The target was a bacterial 4a-hydroxytetrahydrobiopterin dehydratase: MEVIPIEQLENYLADMKHWFIEGSSITKNYVFPNFKDAISFVNKIADLAEKENHHPDIKIFNYRNVTISLSTHSAGGVTEKDINFAKSVDSLY

The starting binder was a nanobody, numbered sequentially along its chain: QVQLVESGGGLVQAGASLRLSCAASGSFNILGNQVYGWYRQAPGKQRELVAAIQILLGKTNYADSVKGRFTISRDRAKNMVYLQMNSLKPEDTAVYYCNFSQIVGFKTQESWGQGTQVTVSS

Co-folded model of the target and the binder:
Amino acid sequence: MEVIPIEQLENYLADMKHWFIEGSSITKNYVFPNFKDAISFVNKIADLAEKENHHPDIKIFNYRNVTISLSTHSAGGVTEKDINFAKSVDSLY
Amino acid sequence: QVQLVESGGGLVQAGASLRLSCAASGSFNILGNQVYGWYRQAPGKQRELVAAIQILLGKTNYADSVKGRFTISRDRAKNMVYLQMNSLKPEDTAVYYCNFSQIVGFKTQESWGQGTQVTVSS
Repeated sequence: MEVIPIEQLENYLADMKHWFIEGSSITKNYVFPNFKDAISFVNKIADLAEKENHHPDIKIFNYRNVTISLSTHSAGGVTEKDINFAKSVDSLY
Repeated sequence: QVQLVESGGGLVQAGASLRLSCAASGSFNILGNQVYGWYRQAPGKQRELVAAIQILLGKTNYADSVKGRFTISRDRAKNMVYLQMNSLKPEDTAVYYCNFSQIVGFKTQESWGQGTQVTVSS
């Protein structure tokens, strides 16, 4: 699985408004009404990650904020697998 | 709902600079993830992303065609977003639209401005 060239990555992100490039990753941030809703969302992401055998970095901060970060560590950057996972995350609702 | 008003467009010669402004007002989810974007549409073409900025964390995305020439920035206190356009080319000629997107729960709420014309003569 090859790292997506930066130009192609930017084209993908034009249609994925809340995903941003950060270093060698793409990230999306969520804000929930409370801690339990943030945890519930993280559990949905965990189910998706196990199903797709692809695991994002997940950060909960300020008790109700969640950041999902995606990269393919073995490739050293963002691959098509990360884009597909991001689209699956966007489709959860 | 958030309303957007763009300004700063005009007619300029190639190589010139312009600064677009987008003023936002209305009902903001101050705890939500808020993203502004500048999009452009030239005659006969599809609307395309130019630049986007995430308000909370300041992250930015740029189209490859404008990287190094355009800069998106924000003034959180004033609910203003700017697009500094340097080294303008005839290919940058388009109507430029401000977009606002916020996530409330799991739903996206989106607003568009009416657009401002930028014309770059050779």

Every structure and every verdict on binding here came from computation rather than measurement.

The first trial, Lys59Arg+Glu110Asp, made the binder far less sticky in the prediction. Lys59, in CDR2, had rested on the target's Phe20, with a salt bridge to its Glu22 and a hydrogen bond to its Thr27. Glu110, in CDR3, had paired with target Lys17. Both swaps kept the charge but changed the reach. No reliable pose emerged to show which mattered, and the starting design remained the baseline.

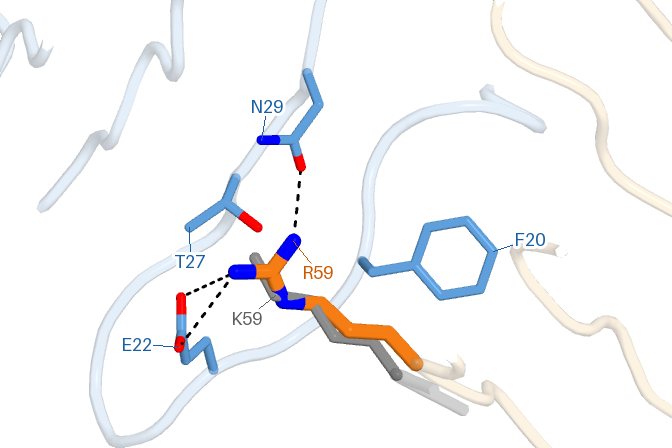
Lys59Arg is shown with the old side chain in gray, the new one in orange, and target Phe20, Glu22 and Thr27 in blue. Each close-up shows one of several predicted models, with close polar atoms joined by dashes; a bond that most other predictions lack is treated as absent in the text.

Thr60Leu+Asn61Val, in CDR2, likely gave a far poorer binder than the baseline. Thr60 had only grazed target Phe20, but Asn61 had lain against that ring and hydrogen-bonded to the target backbone at Trp19 and Ile21. A valine side chain cannot make those bonds, a plausible cause, although the swaps came together and the variant could not be placed with confidence.

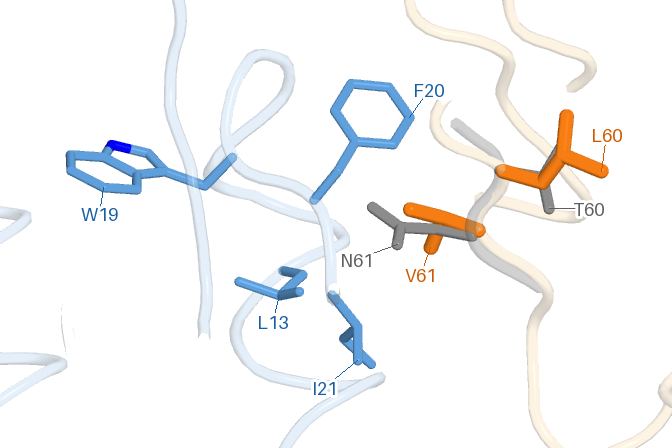
Thr60Leu+Asn61Val is laid onto the earlier pose, beside target Trp19, Phe20 and Ile21.

According to the prediction, Leu31Phe+Lys59Tyr bound far worse than the baseline. Leu31, in CDR1, had brushed target Val31 and Arg64, while Lys59 had supplied the charge opposite target Glu22. Two flexible side chains became rigid rings, but without a trustworthy pose the loss could not be assigned to either.

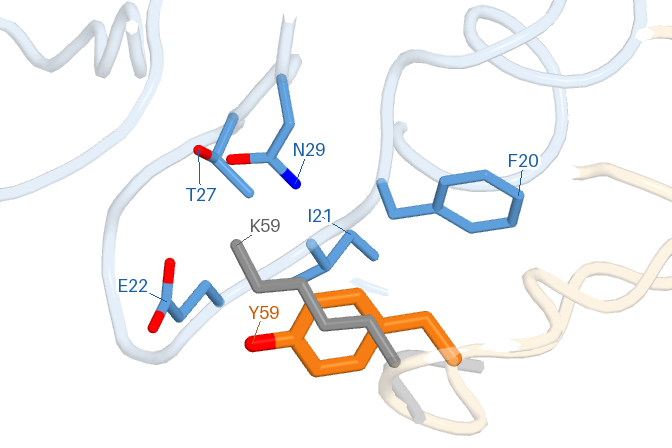
Lys59Tyr appears with target Phe20, Glu22 and Thr27.

With Ile103Leu+Val104Trp in CDR3, the complex was predicted to be more stable. Leu103 kept the contact with target His18 and added target Tyr30. Val104 had made no lasting contact, whereas tryptophan spread across the target's Val31, Phe32 and Pro33. The binder's Gly105 also gained a backbone-to-backbone hydrogen bond with target Val31, and its Asn99 a hydrogen bond to target Lys17. Covering more nonpolar surface probably helped, and both swaps entered the baseline.

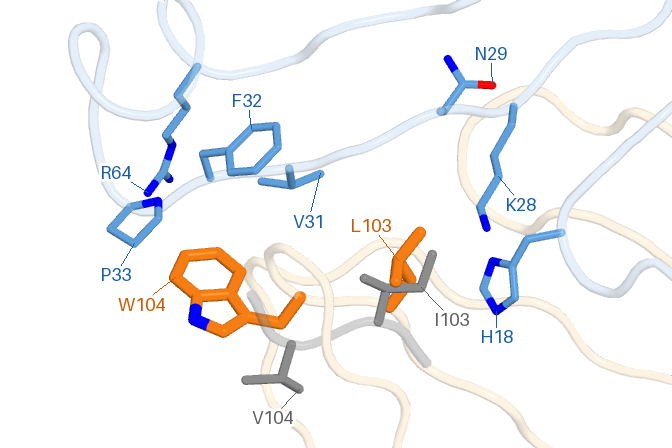
Ile103Leu+Val104Trp is shown with target His18, Val31, Phe32 and Pro33.

Leu31Val+Ser101Ala left the modelled binder less sticky. Leu31 had by now settled against target Arg64, which the shorter valine hardly reached. In CDR3, Ser101 had touched target Lys17 and hydrogen-bonded to target His18; alanine sat against the histidine with no hydroxyl to offer. Either loss could have contributed.

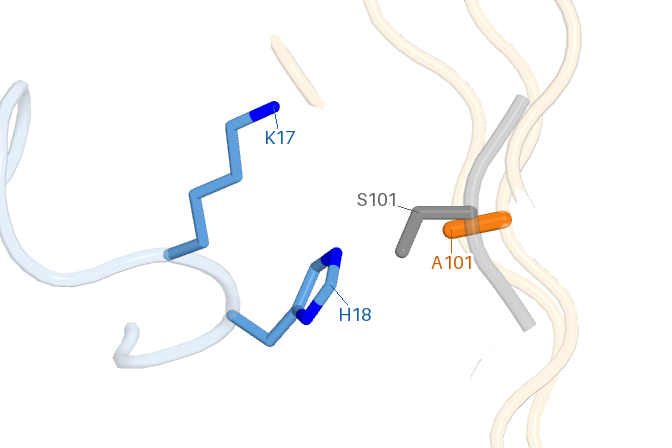
Ser101Ala appears beside target Lys17 and His18.

Val35Ile+Thr60Lys likely produced a poorer binder than the baseline. Isoleucine in CDR1 met target His18 and Phe20 just as valine had, and lysine in CDR2 stayed at the margin of that same phenylalanine. The swaps added bulk and a charge, but the contacts did not explain the decline.

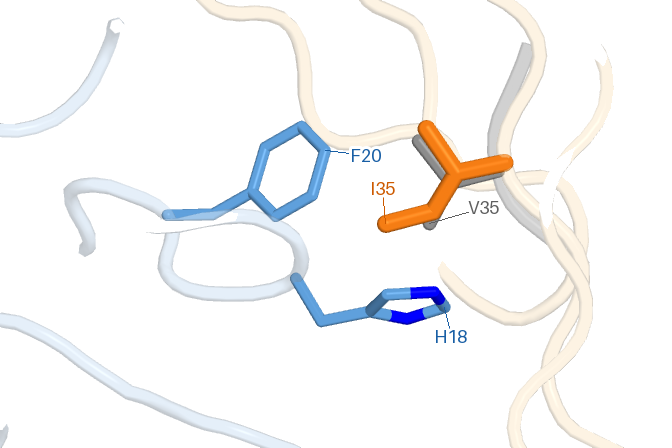
Val35Ile is drawn with target His18 and Phe20.

The Leu103Ser variant was computed to bind worse than the baseline. Leucine had leaned on the target's His18 and Tyr30, while serine held no steady contact. Because this swap came alone, it pointed directly at binder position 103, which seemed to need enough nonpolar bulk to reach those rings.

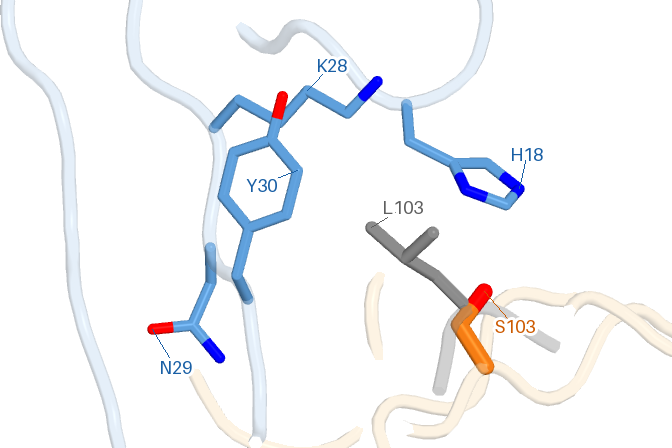
Leu103Ser is shown near target His18, Lys28 and Tyr30.

When the binder acquired Ser101Ile+Trp104Tyr, the predicted complex became far less stable. Isoleucine put a branched hydrocarbon where serine had hydrogen-bonded to target His18, and tyrosine offered a smaller ring to the target's Val31, Phe32 and Pro33. Crowding at one site or thinner coverage at the other was conceivable, but there was no dependable pose to check.

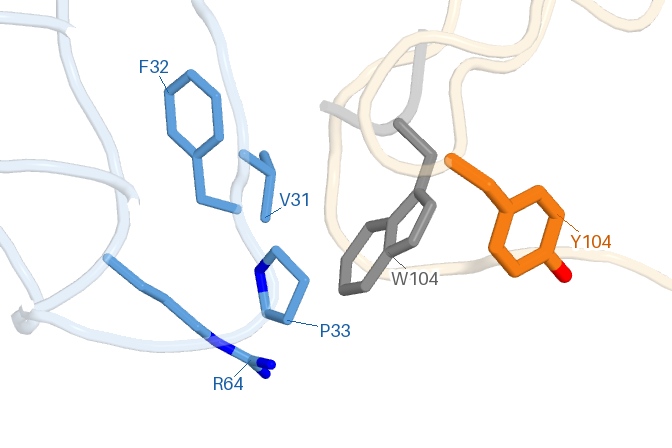
Trp104Tyr is laid onto the earlier pose, with target Val31, Phe32 and Pro33.

Leu31Ile+Ser101Tyr likely made a far poorer binder, again with no convincing pose. The first swap reshaped a side chain that had touched target Arg64; the second put a large ring where serine had fitted against target Lys17 and His18. Binder position 101 seemed to suit something small and polar, though each of its swaps had come with another.

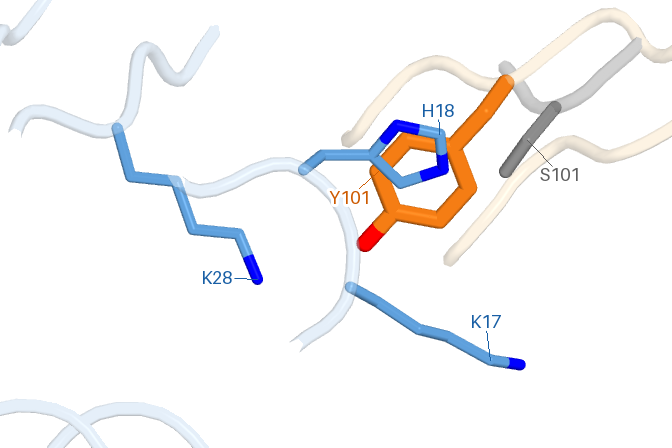
Ser101Tyr appears with target Lys17, His18 and Lys28.

Lys59Arg alone was predicted to bind better than the baseline, and it was carried forward. Arginine kept the packing against target Phe20 and Glu22 and the salt bridge to the latter. Its broad, flat charged group may have suited that surface, but the contacts showed no clear gain: the hydrogen bond to target Thr27 dropped out, as did one from binder Asn33 to the backbone of target Asn29. The result cast suspicion on Glu110Asp in the first trial, although the baseline had since changed.

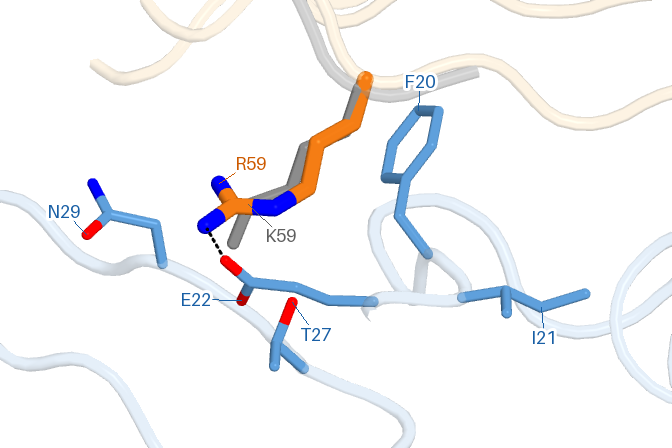
Lys59Arg is drawn with target Phe20, Glu22, Thr27 and Asn29.

Asn33Asp+Gln109Thr rendered the binder stickier in the prediction, and both swaps joined the baseline. In CDR1, Asn33 had only skimmed the target; aspartate hydrogen-bonded to target His18 and Asn29 and nestled against the latter. Binder position 109, in CDR3, had no steady contact before or after. Elsewhere, binder Tyr39 and Asp64 gained hydrogen bonds to target Lys17 and Glu10, respectively, and binder Leu56 reached target Phe61. The carboxylate, a strong hydrogen-bond acceptor, offered a plausible explanation, but this trial did not separate the swaps.

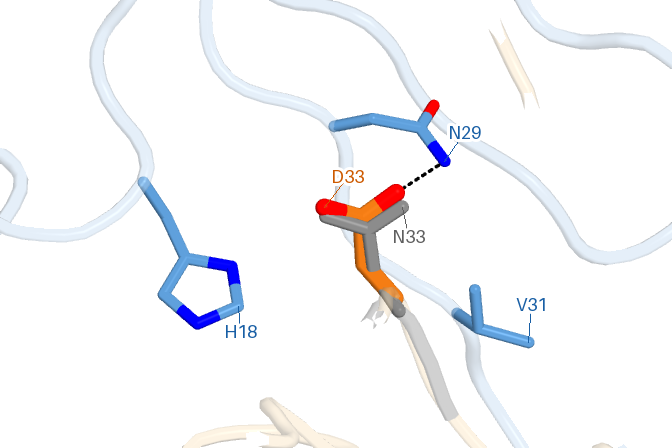
Asn33Asp is shown beside target His18, Asn29 and Val31.

With Asn99Tyr+Leu103Arg in CDR3, the complex was expected to be far less stable. Tyrosine touched target Lys17 but lost asparagine's hydrogen bond to it. Arginine gave up target Tyr30 and brought its positive charge close to target Lys28. Hydrogen bonds from binder Tyr39 to target Lys17 and from binder Asp33 to target Asn29 also disappeared. Repulsion and lost polar partners may both have counted.

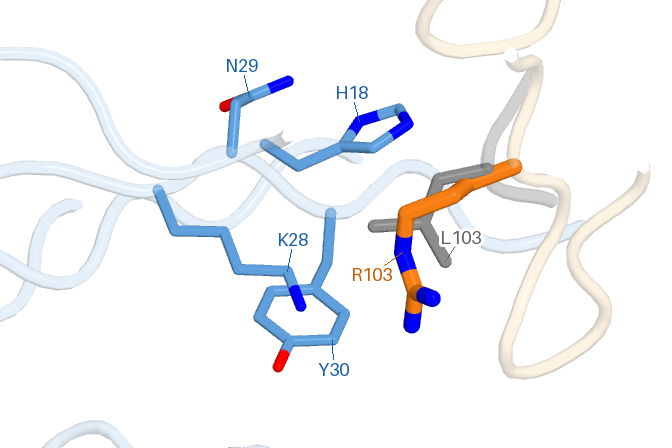
Leu103Arg appears with target His18, Lys28 and Tyr30.

Ile53Asp+Glu110Asp likely yielded a far poorer binder, with no reliable pose. Ile53, in CDR2, had scarcely met target Phe20, so a charge there might have disturbed the nanobody itself. Glu110 had formed a salt bridge with target Lys17, which the shorter aspartate might not reach. Glu110Asp had now accompanied two large losses, neither time alone.

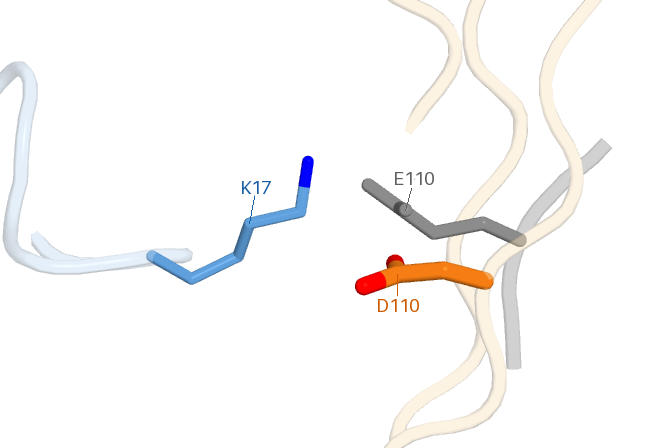
Glu110Asp is drawn with target Lys17.

By the prediction, Thr60Ile+Gly105Arg bound worse than the baseline. Binder position 60 remained peripheral. In CDR3, arginine lost glycine's backbone hydrogen bond with target Val31 and merely brushed target Tyr93. Glycine permits backbone shapes that other residues resist, which may have allowed that pairing, though contacts also shifted in CDR1 and CDR2.

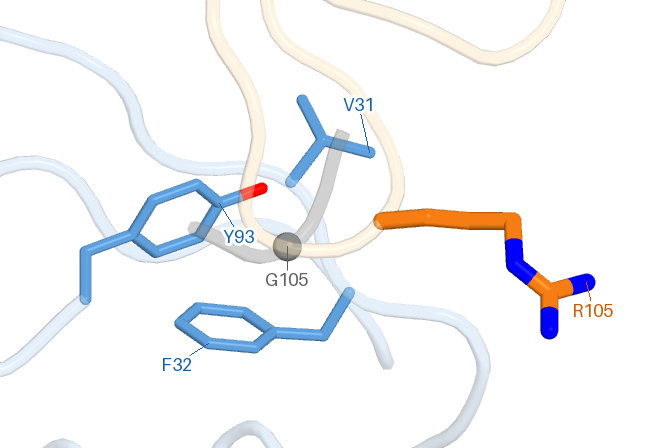
Gly105Arg is shown near target Val31, Phe32 and Tyr93.

Leu56Pro+Thr108Ser made the modelled binder less sticky. In CDR2, proline lost leucine's contact with target Phe61, and the neighbouring Leu57 came away from target Asn29 and Phe61. In CDR3, serine gave up only a faint touch on target His18. Proline's constrained backbone may have reshaped CDR2, although its effect was not isolated.

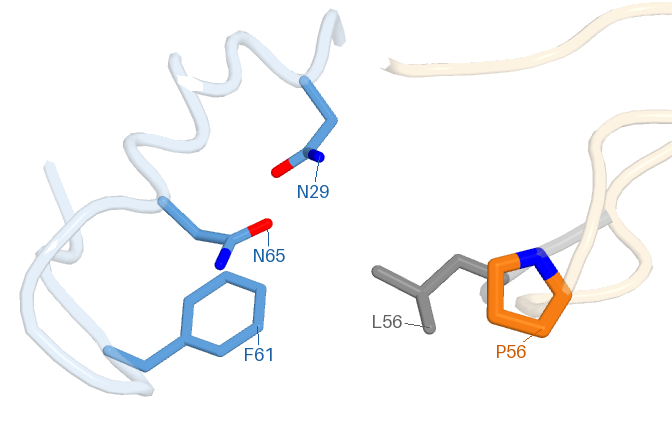
Leu56Pro appears beside target Asn29, Phe61 and Asn65.

Leu31Ile+Leu57Asp likely gave a poorer binder than the baseline. Binder position 31 stayed at the fringe. Leu57 had rested on target Asn29 and Phe61, but aspartate held neither, and binder Leu56 lost the phenylalanine too. A short, charged side chain is costly to bury against an aromatic ring, which could explain the retreat.

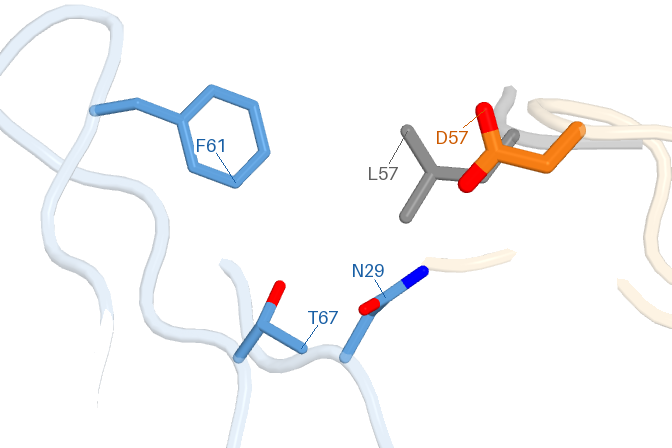
Leu57Asp is drawn with target Asn29, Phe61 and Thr67.

Leu31Glu+Arg59Trp was predicted to bind about as well as the baseline, which stayed unchanged. Glutamate turned a marginal contact into a salt bridge with target Arg64. Tryptophan gave up the salt bridge to target Glu22 and a hydrogen bond that arginine had by then formed with target Thr27, but it lay across the target's strands, touching Phe20, Glu22, Thr27, Lys28, Asn29 and Thr67. Gains and losses may have cancelled.

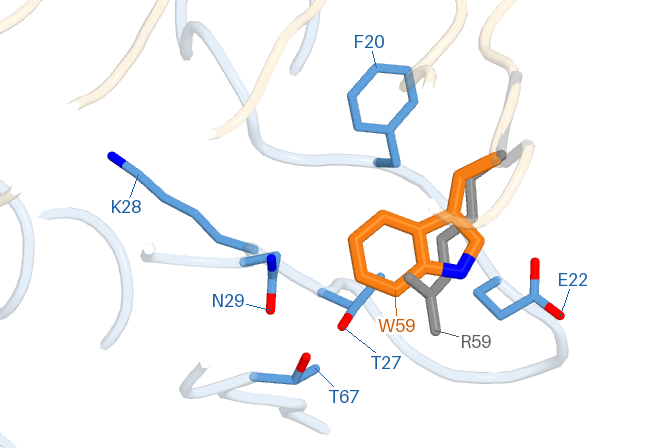
Arg59Trp is shown with target Phe20, Glu22, Thr27, Lys28, Asn29 and Thr67.

With Phe106Tyr in CDR3, the computed complex was about as stable as before, and the swap was not kept. Phenylalanine had sat among the target's Tyr30, Phe32, Phe41 and Tyr93. Tyrosine lost the first of these, kept the others and hydrogen-bonded to target Tyr93. The added hydroxyl apparently brought no net benefit to this aromatic cluster.

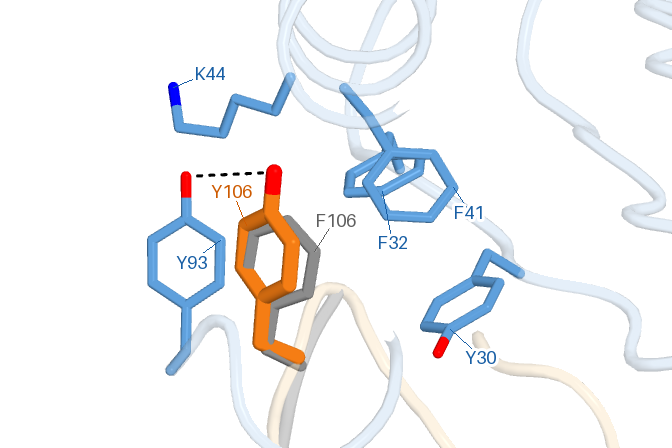
Phe106Tyr appears among target Tyr30, Phe32, Phe41 and Tyr93.

Asp33Asn+Gln34Pro, in CDR1, left the binder far less sticky in the prediction, and no credible pose was found. Asp33 had hydrogen-bonded to target His18 and Asn29, while Gln34 had only grazed that histidine. Earlier designs had docked with Asn33, so distortion of the loop by proline was a reasonable suspicion, perhaps compounded by losing the carboxylate.

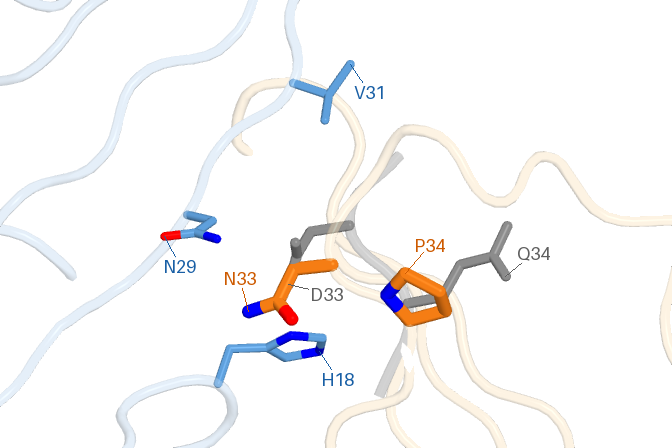
Asp33Asn+Gln34Pro is drawn beside target His18, Asn29 and Val31.

The best design overall carried Asn33Asp+Lys59Arg+Ile103Leu+Val104Trp+Gln109Thr. It was predicted to bind far better than the start, with a confidently modelled interface.

Its sequence was: QVQLVESGGGLVQAGASLRLSCAASGSFNILGDQVYGWYRQAPGKQRELVAAIQILLGRTNYADSVKGRFTISRDRAKNMVYLQMNSLKPEDTAVYYCNFSQLWGFKTTESWGQGTQVTVSS

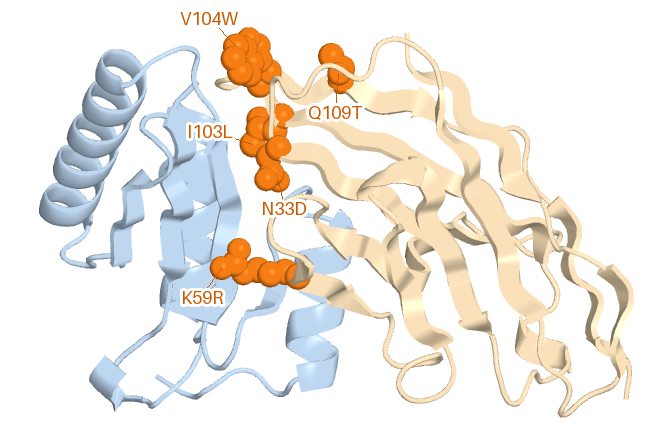
The whole final complex shows the target in pale blue and the binder in pale orange, with side chains that differ from the start as orange spheres.

The predictions favored a binder that covered this target's aromatic patches with nonpolar side chains. In CDR3, that meant leucine at 103 against target His18 and Tyr30, tryptophan at 104 over target Val31 through Pro33, and phenylalanine or tyrosine at 106 among target Phe32, Phe41 and Tyr93, with glycine at 105 pairing backbones. In CDR2, it meant leucines at 56 and 57 against target Phe61. At binder position 59, facing target Phe20 and Glu22, arginine was preferred to lysine, and tryptophan held level when accompanied by Leu31Glu.

They also favored well-fitted polar partners: binder Asp33 and Ser101 for target His18, binder Asn61 for the target backbone at Trp19 and Ile21, and binder Tyr39, Asn99 and Glu110 for target Lys17.

They disfavored serine at binder position 103 most directly. The other cautions came from paired swaps and were less certain: a positive charge at 103 near target Lys28, bulk at 99, 101 or 105, a nonpolar residue at 61, a shorter acid at 110, aspartate at 53 or 57, and proline at 34 or 56.